# Mutating a minibinder against a Bacillales group-specific protein

The target was a group-specific protein from Bacillales.

Target sequence: MSILLKASFVYCGIEDETLLIGFADDEFETKEYVLFQKSLCIEDIPILNKVHITFNSESRSEYGGILRIILSRKLISIFLSKETARSLRVNESIDIEYDIDEKRYNTLISQFNRLNVDQEIAIEIK

Starting minibinder: MTIKEYKLSDGRTLYRIALEADVDDDDDGRVRFYVNVLVIVVDPDGDDVTIYYRRDFYPFRRRR

A model of the two together, with the target as the first chain:
């Protein structure tokens, strides 16, 4: 199992009708991060409604291509299409470790279900 | 600056242009980080161009 990121900071929030779920190595001196974004408003152009994922920079980002997520108490495993993995320059399977309390973990579960309102992703909670 | 190109099923072409920008947030003393995004949609003939602007919030600070 290969850990892509050890996230000391986990963010869940809504800004300008966009749902954000973020994982970063450090909140204040971030060097590495994974960011999920989903518009809560229906966009006229269908691709803009897909979940957007970014790793470290906008040049490593993509709409769609998140096939499966396994969410567990201290680890999230993300499975990507070949095209999206290529865009992010990561493996098709990436792992993020985090250490958050039970309440924040329950919030994380809730926010991932909300991120997946269009059922694009096969989500499994362990 | 990052430019991504998407060919849409109806023959149009979409360009996503992302620019990074910082904005200070006086309320909590944090430097907030936003990405300015320009979306340009061009018809197959090149006659019609539609432009959308947005600013996406960045929830963590990055060193430049």
């Amino acid at each position: 199992m290969s850990i892509l990121l050890k996230a000391s900071f986990v963010y869940c929030g809504i800004e300008d009708e966009t749902l954000l779920i973020g994982f970063a190595d450090d909140e204040f001196e971030t060097k590495e991060y994974v960011l999920f974004q989903k518009s809560l408003c229906i966009e006229d152009i269908p691709i803009l409604n897909k979940v957007h994922i970014t790793f470290n920079s906008e040049s490593r980002s993509e709409y769609g291509g998140i096939l499966r997520i396994i969410l567990s108490r201290k680890l999230i495993s993300i499975f990507l299409s070949k095209e999206t993995a290529r865009s992010l320059r990561v493996n098709e399977s990436i792992d993020i470790e985090y250490d958050i309390d039970e309440k924040r973990y329950n919030t994380l579960i809730s926010q991932f279900n909300r991120l997946n309102v269009d059922q694009e992703i096969a989500i499994e909670i362990k | 600056m990052t430019i991504k190109e998407y060919k849409l099923s109806d023959g149009r072409t979409l360009y996503r242009i992302a620019l990074e920008a910082d904005v200070d947030d006086d309320d909590d003393g944090r430097v907030r980080f936003y990405v300015n995004v320009l979306v340009i949609v061009v018809d197959p003939d090149g006659d019609d161009v539609t432009i959308y602007y947005r600013r996406d919030f960045y929830p963590f600070r990055r060193r430049r």

All structures and binding effects here were predicted, not measured, and may be mistaken.

## Round 1: p.Phe33Pro

Binder Phe33, in strand 3, had no steady target contact. The variant was predicted to bind more avidly than the starting design and became the incumbent. Pro33 made no steady contact either, and a few contacts disappeared elsewhere, leaving the gain unexplained.

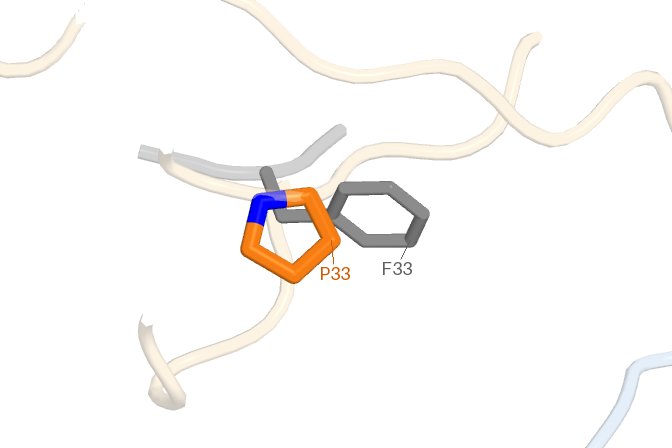
The site of p.Phe33Pro, with the old side chain gray, the new one orange and no target residues (otherwise blue) close enough to draw. The close-ups each come from a single predicted structure, whose polar contacts are dashed; only those that persist from model to model count as bonds in the text.

## Round 2: p.Glu20Asp and p.Arg63Leu

Binder Glu20 hydrogen-bonded to the backbone of target Glu58, and binder Arg63 formed a salt bridge with target Glu29. Predicted association was disfavored relative to the incumbent. Neither replacement held a steady contact. Aspartate may have been too short, and leucine cannot pair with a charge.

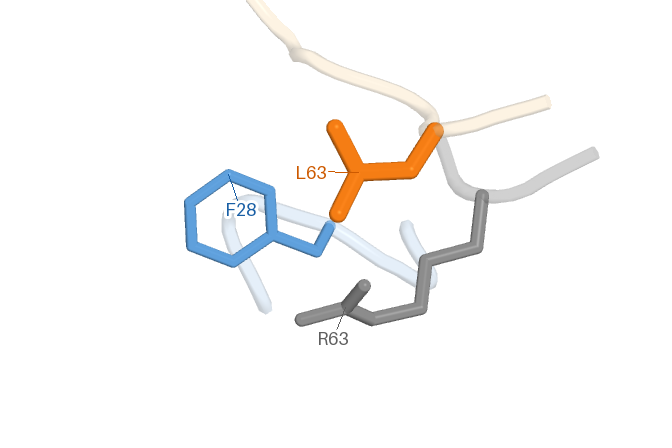
The p.Arg63Leu site near target Phe28, with the old binder overlaid on the new pose.

## Round 3: p.Pro59Arg

Binder Pro59, in the final loop, rested against target Tyr11 and Leu35. Predicted affinity was compromised. Arginine traded both contacts for packing and a hydrogen bond with target Tyr33. That hydrophobic patch probably suited a compact, rigid ring better than a long, charged chain.

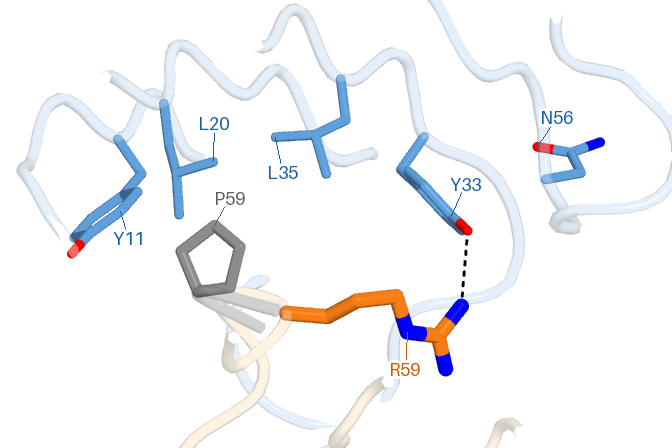
The p.Pro59Arg site with target Tyr11, Leu20, Tyr33, Leu35 and Asn56.

## Round 4: p.Arg61Gln and p.Arg62Asn

Binder Arg61 lay against target Phe28 and shared a backbone hydrogen bond with target Glu27, while binder Arg62 grazed target Phe28 and Thr30. The mutant was expected to bind less strongly. Gln61 kept the packing but lost the bond, and Asn62 only brushed Thr30. Removing two positive charges near an acidic target loop may also have hurt.

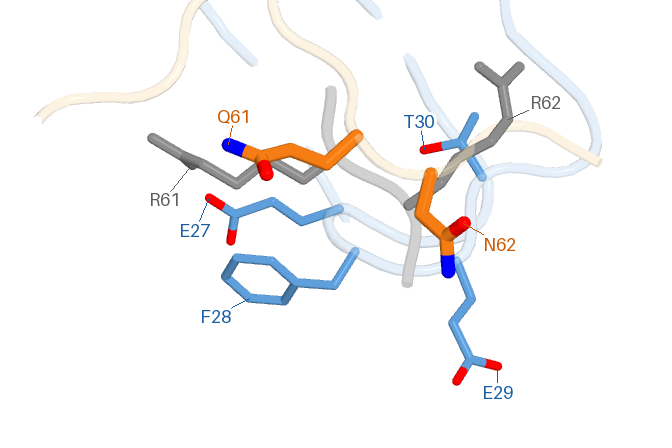
The p.Arg61Gln and p.Arg62Asn sites with target Glu27, Phe28, Glu29 and Thr30.

## Round 5: p.Arg16Tyr

From strand 2, binder Arg16 formed a salt bridge with target Glu58, touched target His52 and Tyr63, and hydrogen-bonded to the latter. The variant was predicted to bind less avidly. Tyrosine still touched Tyr63 and hydrogen-bonded to Glu58, but a neutral hydroxyl was probably a poor substitute for the charge pair.

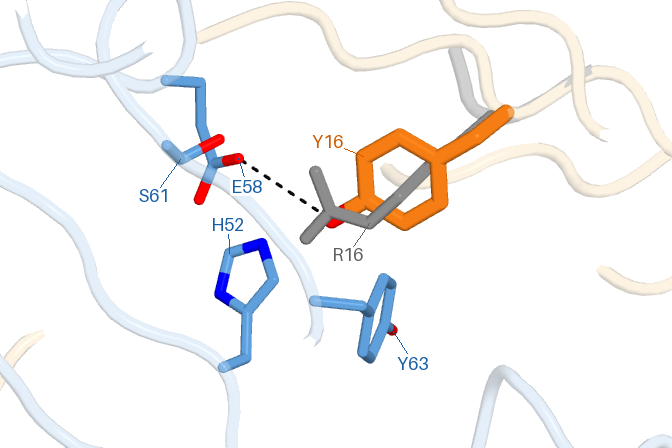
The p.Arg16Tyr site with target His52, Glu58, Ser61 and Tyr63.

## Round 6: p.Tyr6Asn and p.Tyr52Phe

Binder Tyr6 packed against target Ile47 and Tyr63 and hydrogen-bonded to target Glu62; binder Tyr52 leaned on target Ile45. Modelled association was strongly disfavored. Asn6 kept Ile47 and Glu62 but lost Tyr63, and Phe52 hardly reached Ile45. Thinner packing at either site could have been responsible.

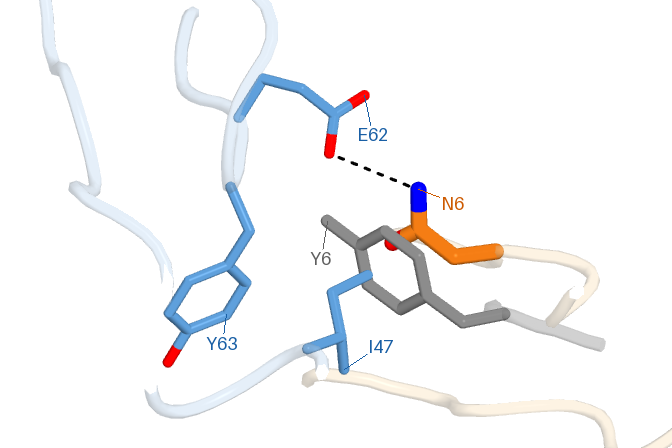
The p.Tyr6Asn site with target Ile47, Glu62 and Tyr63.

## Round 7: p.Glu20Tyr and p.Pro59Ala

Binder Glu20 bonded to the backbone of target Glu58 despite their like charges, and binder Pro59 covered target Tyr11 and Leu35. Computed affinity fell. Tyr20 preserved the bond, whereas Ala59 had no steady contact. The uncovered patch was a plausible cause, though the mutations were not separated.

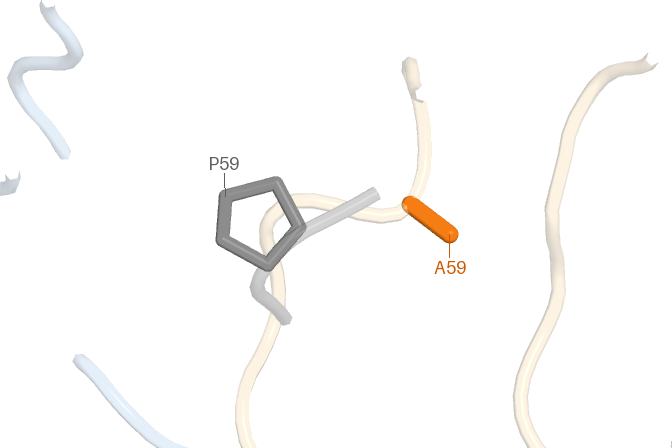
The p.Pro59Ala site, with the old binder overlaid on the new pose and no target residue close enough to draw.

## Round 8: p.Thr2Ile and p.Tyr58His

Binder Thr2 touched target Glu58 and Ser59, hydrogen-bonding to the serine's backbone. Binder Tyr58 touched target Tyr33 and Leu35 and hydrogen-bonded to target Glu58. The mutant was expected to bind about as strongly as the incumbent, which stayed. Ile2 kept only the packing, and His58 merely skimmed target Glu15. New contacts elsewhere, including a hydrogen bond from binder Glu20 to target Ser57, may have compensated.

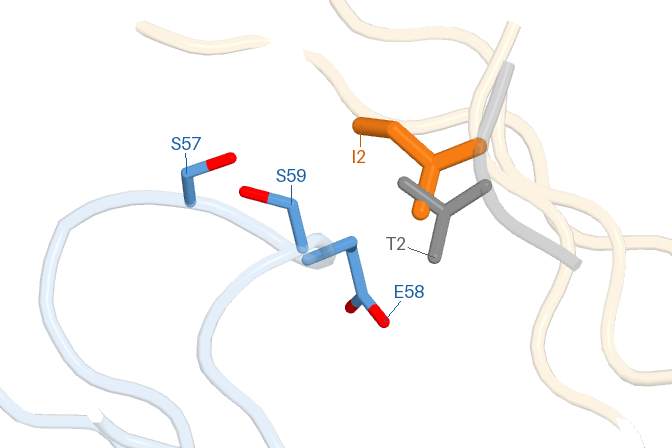
The p.Thr2Ile site with target Ser57, Glu58 and Ser59.

## Round 9: p.Thr2Glu and p.Pro59Val

Binder Thr2 sat against target Glu58 and Ser59, and binder Pro59 against target Tyr11 and Leu35. The variant was predicted to bind far less avidly. Glu2 lost Ser59 and brought a negative charge beside Glu58, while Val59 made no steady contact. Hydrophobicity alone apparently could not reproduce proline's fit.

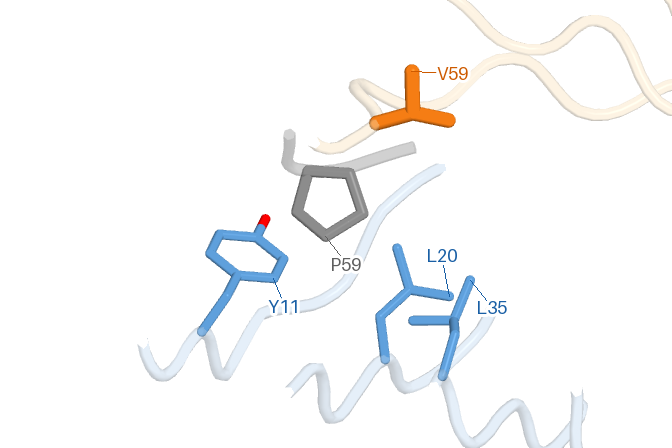
The p.Pro59Val site with target Tyr11, Leu20 and Leu35.

## Round 10: p.Ala18Glu and p.Phe57Tyr

Binder Ala18 nestled against target Glu58, and binder Phe57 lightly touched target Glu15 and Leu20. Predicted association was heavily disfavored. Tyr57 packed against Glu15, while Glu18 put its carboxylate close to that of Glu58, a likely source of repulsion.

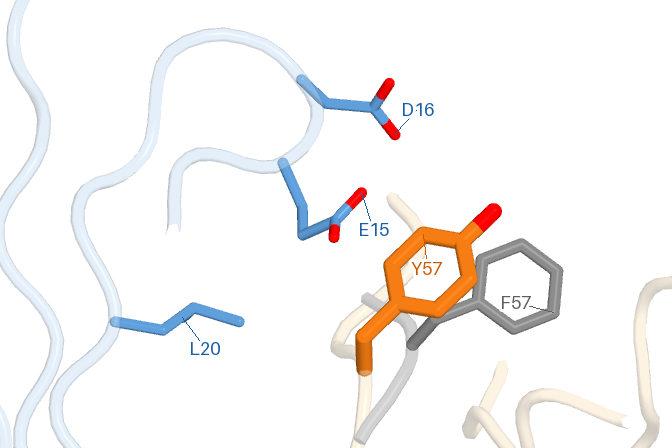
The p.Phe57Tyr site with target Glu15, Asp16 and Leu20.

## Round 11: p.Thr2Glu and p.Tyr58Phe

Binder Thr2 hydrogen-bonded to the backbone of target Ser59, and binder Tyr58 to target Glu58. Modelled affinity was compromised. Both bonds vanished, and Phe58 kept target Tyr33 but lost target Leu35. Since round 8 had tolerated losing those bonds, the new charge near Glu58 was a reasonable suspect.

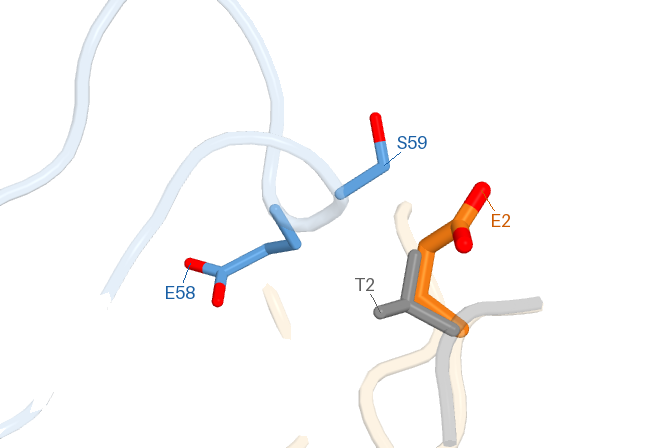
The p.Thr2Glu site with target Glu58 and Ser59.

## Round 12: p.Ala18Arg and p.Val35Asn

Binder Ala18 and Val35, on neighboring strands, both pressed against target Glu58. The mutant was expected to bind much less strongly. Its placement on the target was too uncertain to read contacts. Arginine may have been too bulky despite its complementary charge, or asparagine may have unsettled the strand.

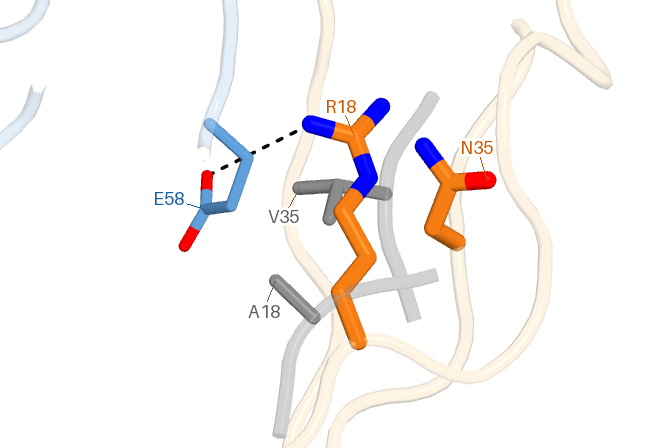
The p.Ala18Arg and p.Val35Asn sites with target Glu58.

## Round 13: p.Asp56Gln and p.Phe57Tyr

In strand 4, binder Asp56 just reached target Gln37, and binder Phe57 grazed target Glu15 and Leu20. The variant was predicted to bind more avidly and became the incumbent. Gln56 packed against Leu20, while Tyr57 kept the same light contacts. A longer, neutral residue at 56 may have suited this acidic target, though neither mutation was tested alone. Tyr57's presence here also pointed toward Glu18 as the problem in round 10.

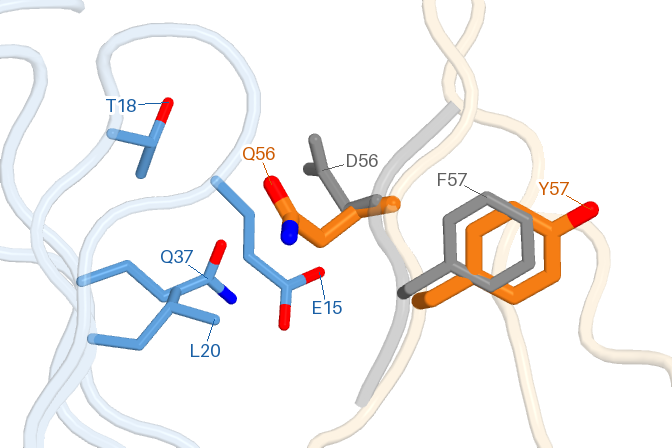
The p.Asp56Gln and p.Phe57Tyr sites with target Glu15, Thr18, Leu20 and Gln37.

## Round 14: p.Leu8Phe and p.Pro59His

Binder Leu8 touched target Ile45, and binder Pro59 still lay on target Tyr11 and Leu35. Computed association was strongly disfavored relative to the incumbent. Phe8 added target Ile47, and His59 hydrogen-bonded to target Tyr11 and Glu15 but left Leu35. The new contacts perhaps failed to repay the loss of proline's shape and rigidity.

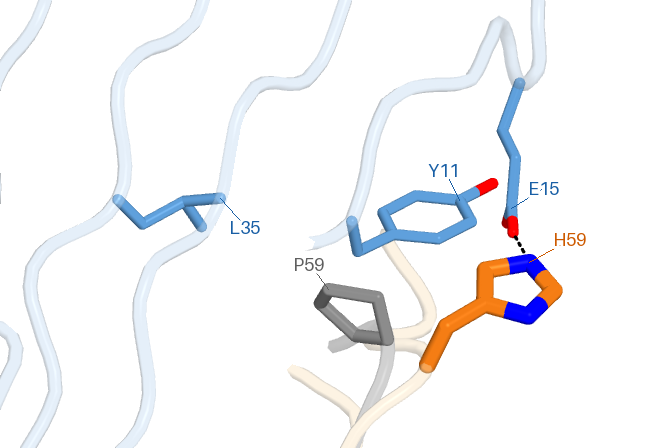
The p.Pro59His site with target Tyr11, Glu15 and Leu35.

## Round 15: p.Tyr34Phe and p.Asn36Pro

Binder Tyr34 and Asn36, in strand 3, had no steady target contacts. Predicted affinity dropped sharply. Their replacements had none either, but binder Thr2, Arg16 and Glu20 each lost a hydrogen bond to the target. Proline lacks a backbone NH and may have distorted the sheet here, although it had been favorable at position 33.

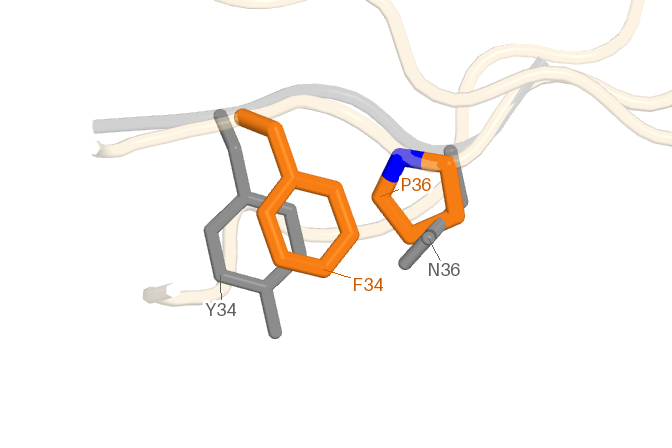
The p.Tyr34Phe and p.Asn36Pro sites, with no target residue close enough to draw.

## Round 16: p.Tyr34Phe

Binder Tyr34, which had no steady target contact, was mutated alone. The mutant was expected to bind about as strongly as the incumbent, which stayed. Phe34 likewise made no steady contact, implicating Pro36 in the previous round's drop.

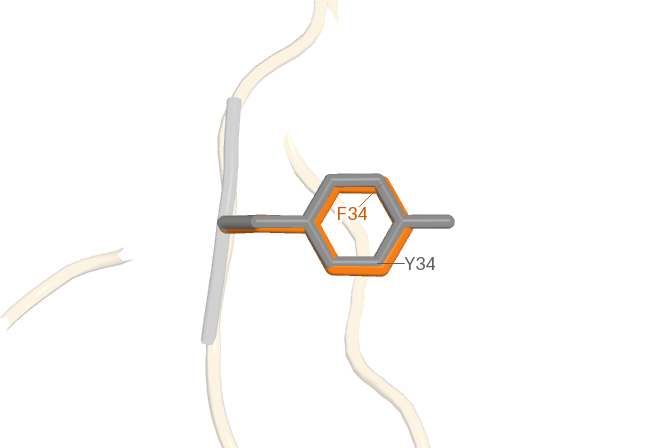
The p.Tyr34Phe site, with no target residue close enough to draw.

## What the predictions favor

The best design came from round 13 and carried p.Phe33Pro, p.Asp56Gln and p.Phe57Tyr. It had a confidently modelled interface and was predicted to bind far better than the start.

Final minibinder: MTIKEYKLSDGRTLYRIALEADVDDDDDGRVRPYVNVLVIVVDPDGDDVTIYYRRQYYPFRRRR

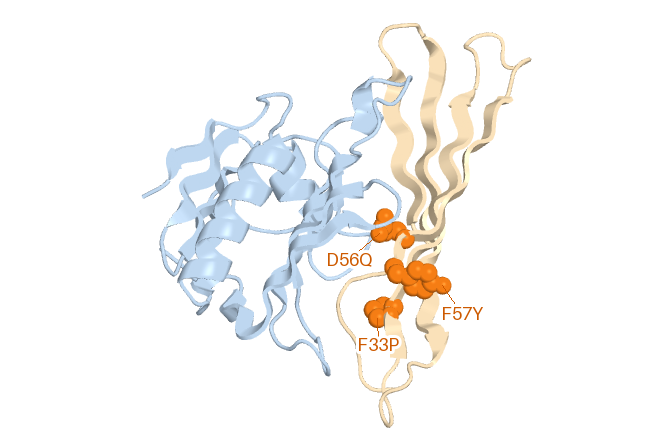
The final complex, with the target pale blue, the binder pale orange and the side chains that differ from the start as orange spheres.

Around target Glu58, the predictions favored a salt-bridging arginine at binder position 16, compact nonpolar residues at 18 and 35, and a side chain at 20 long enough to reach the target backbone. On target Ile45, Ile47 and Tyr63, they favored keeping binder Tyr6, Leu8 and Tyr52. In the binder's final loop, they favored Pro59 on target Tyr11 and Leu35, with arginines near target Glu27 and Glu29. Binder Phe60, never mutated, supplied aromatic packing against target Phe9 and Tyr33.

Pro33 and the Gln56–Tyr57 pair brought the predicted gains. The changes to avoid, mostly inferred from paired mutations, were new acids at binder positions 2 or 18, bulk at 18, proline at 36 and replacement of Arg16 or Pro59.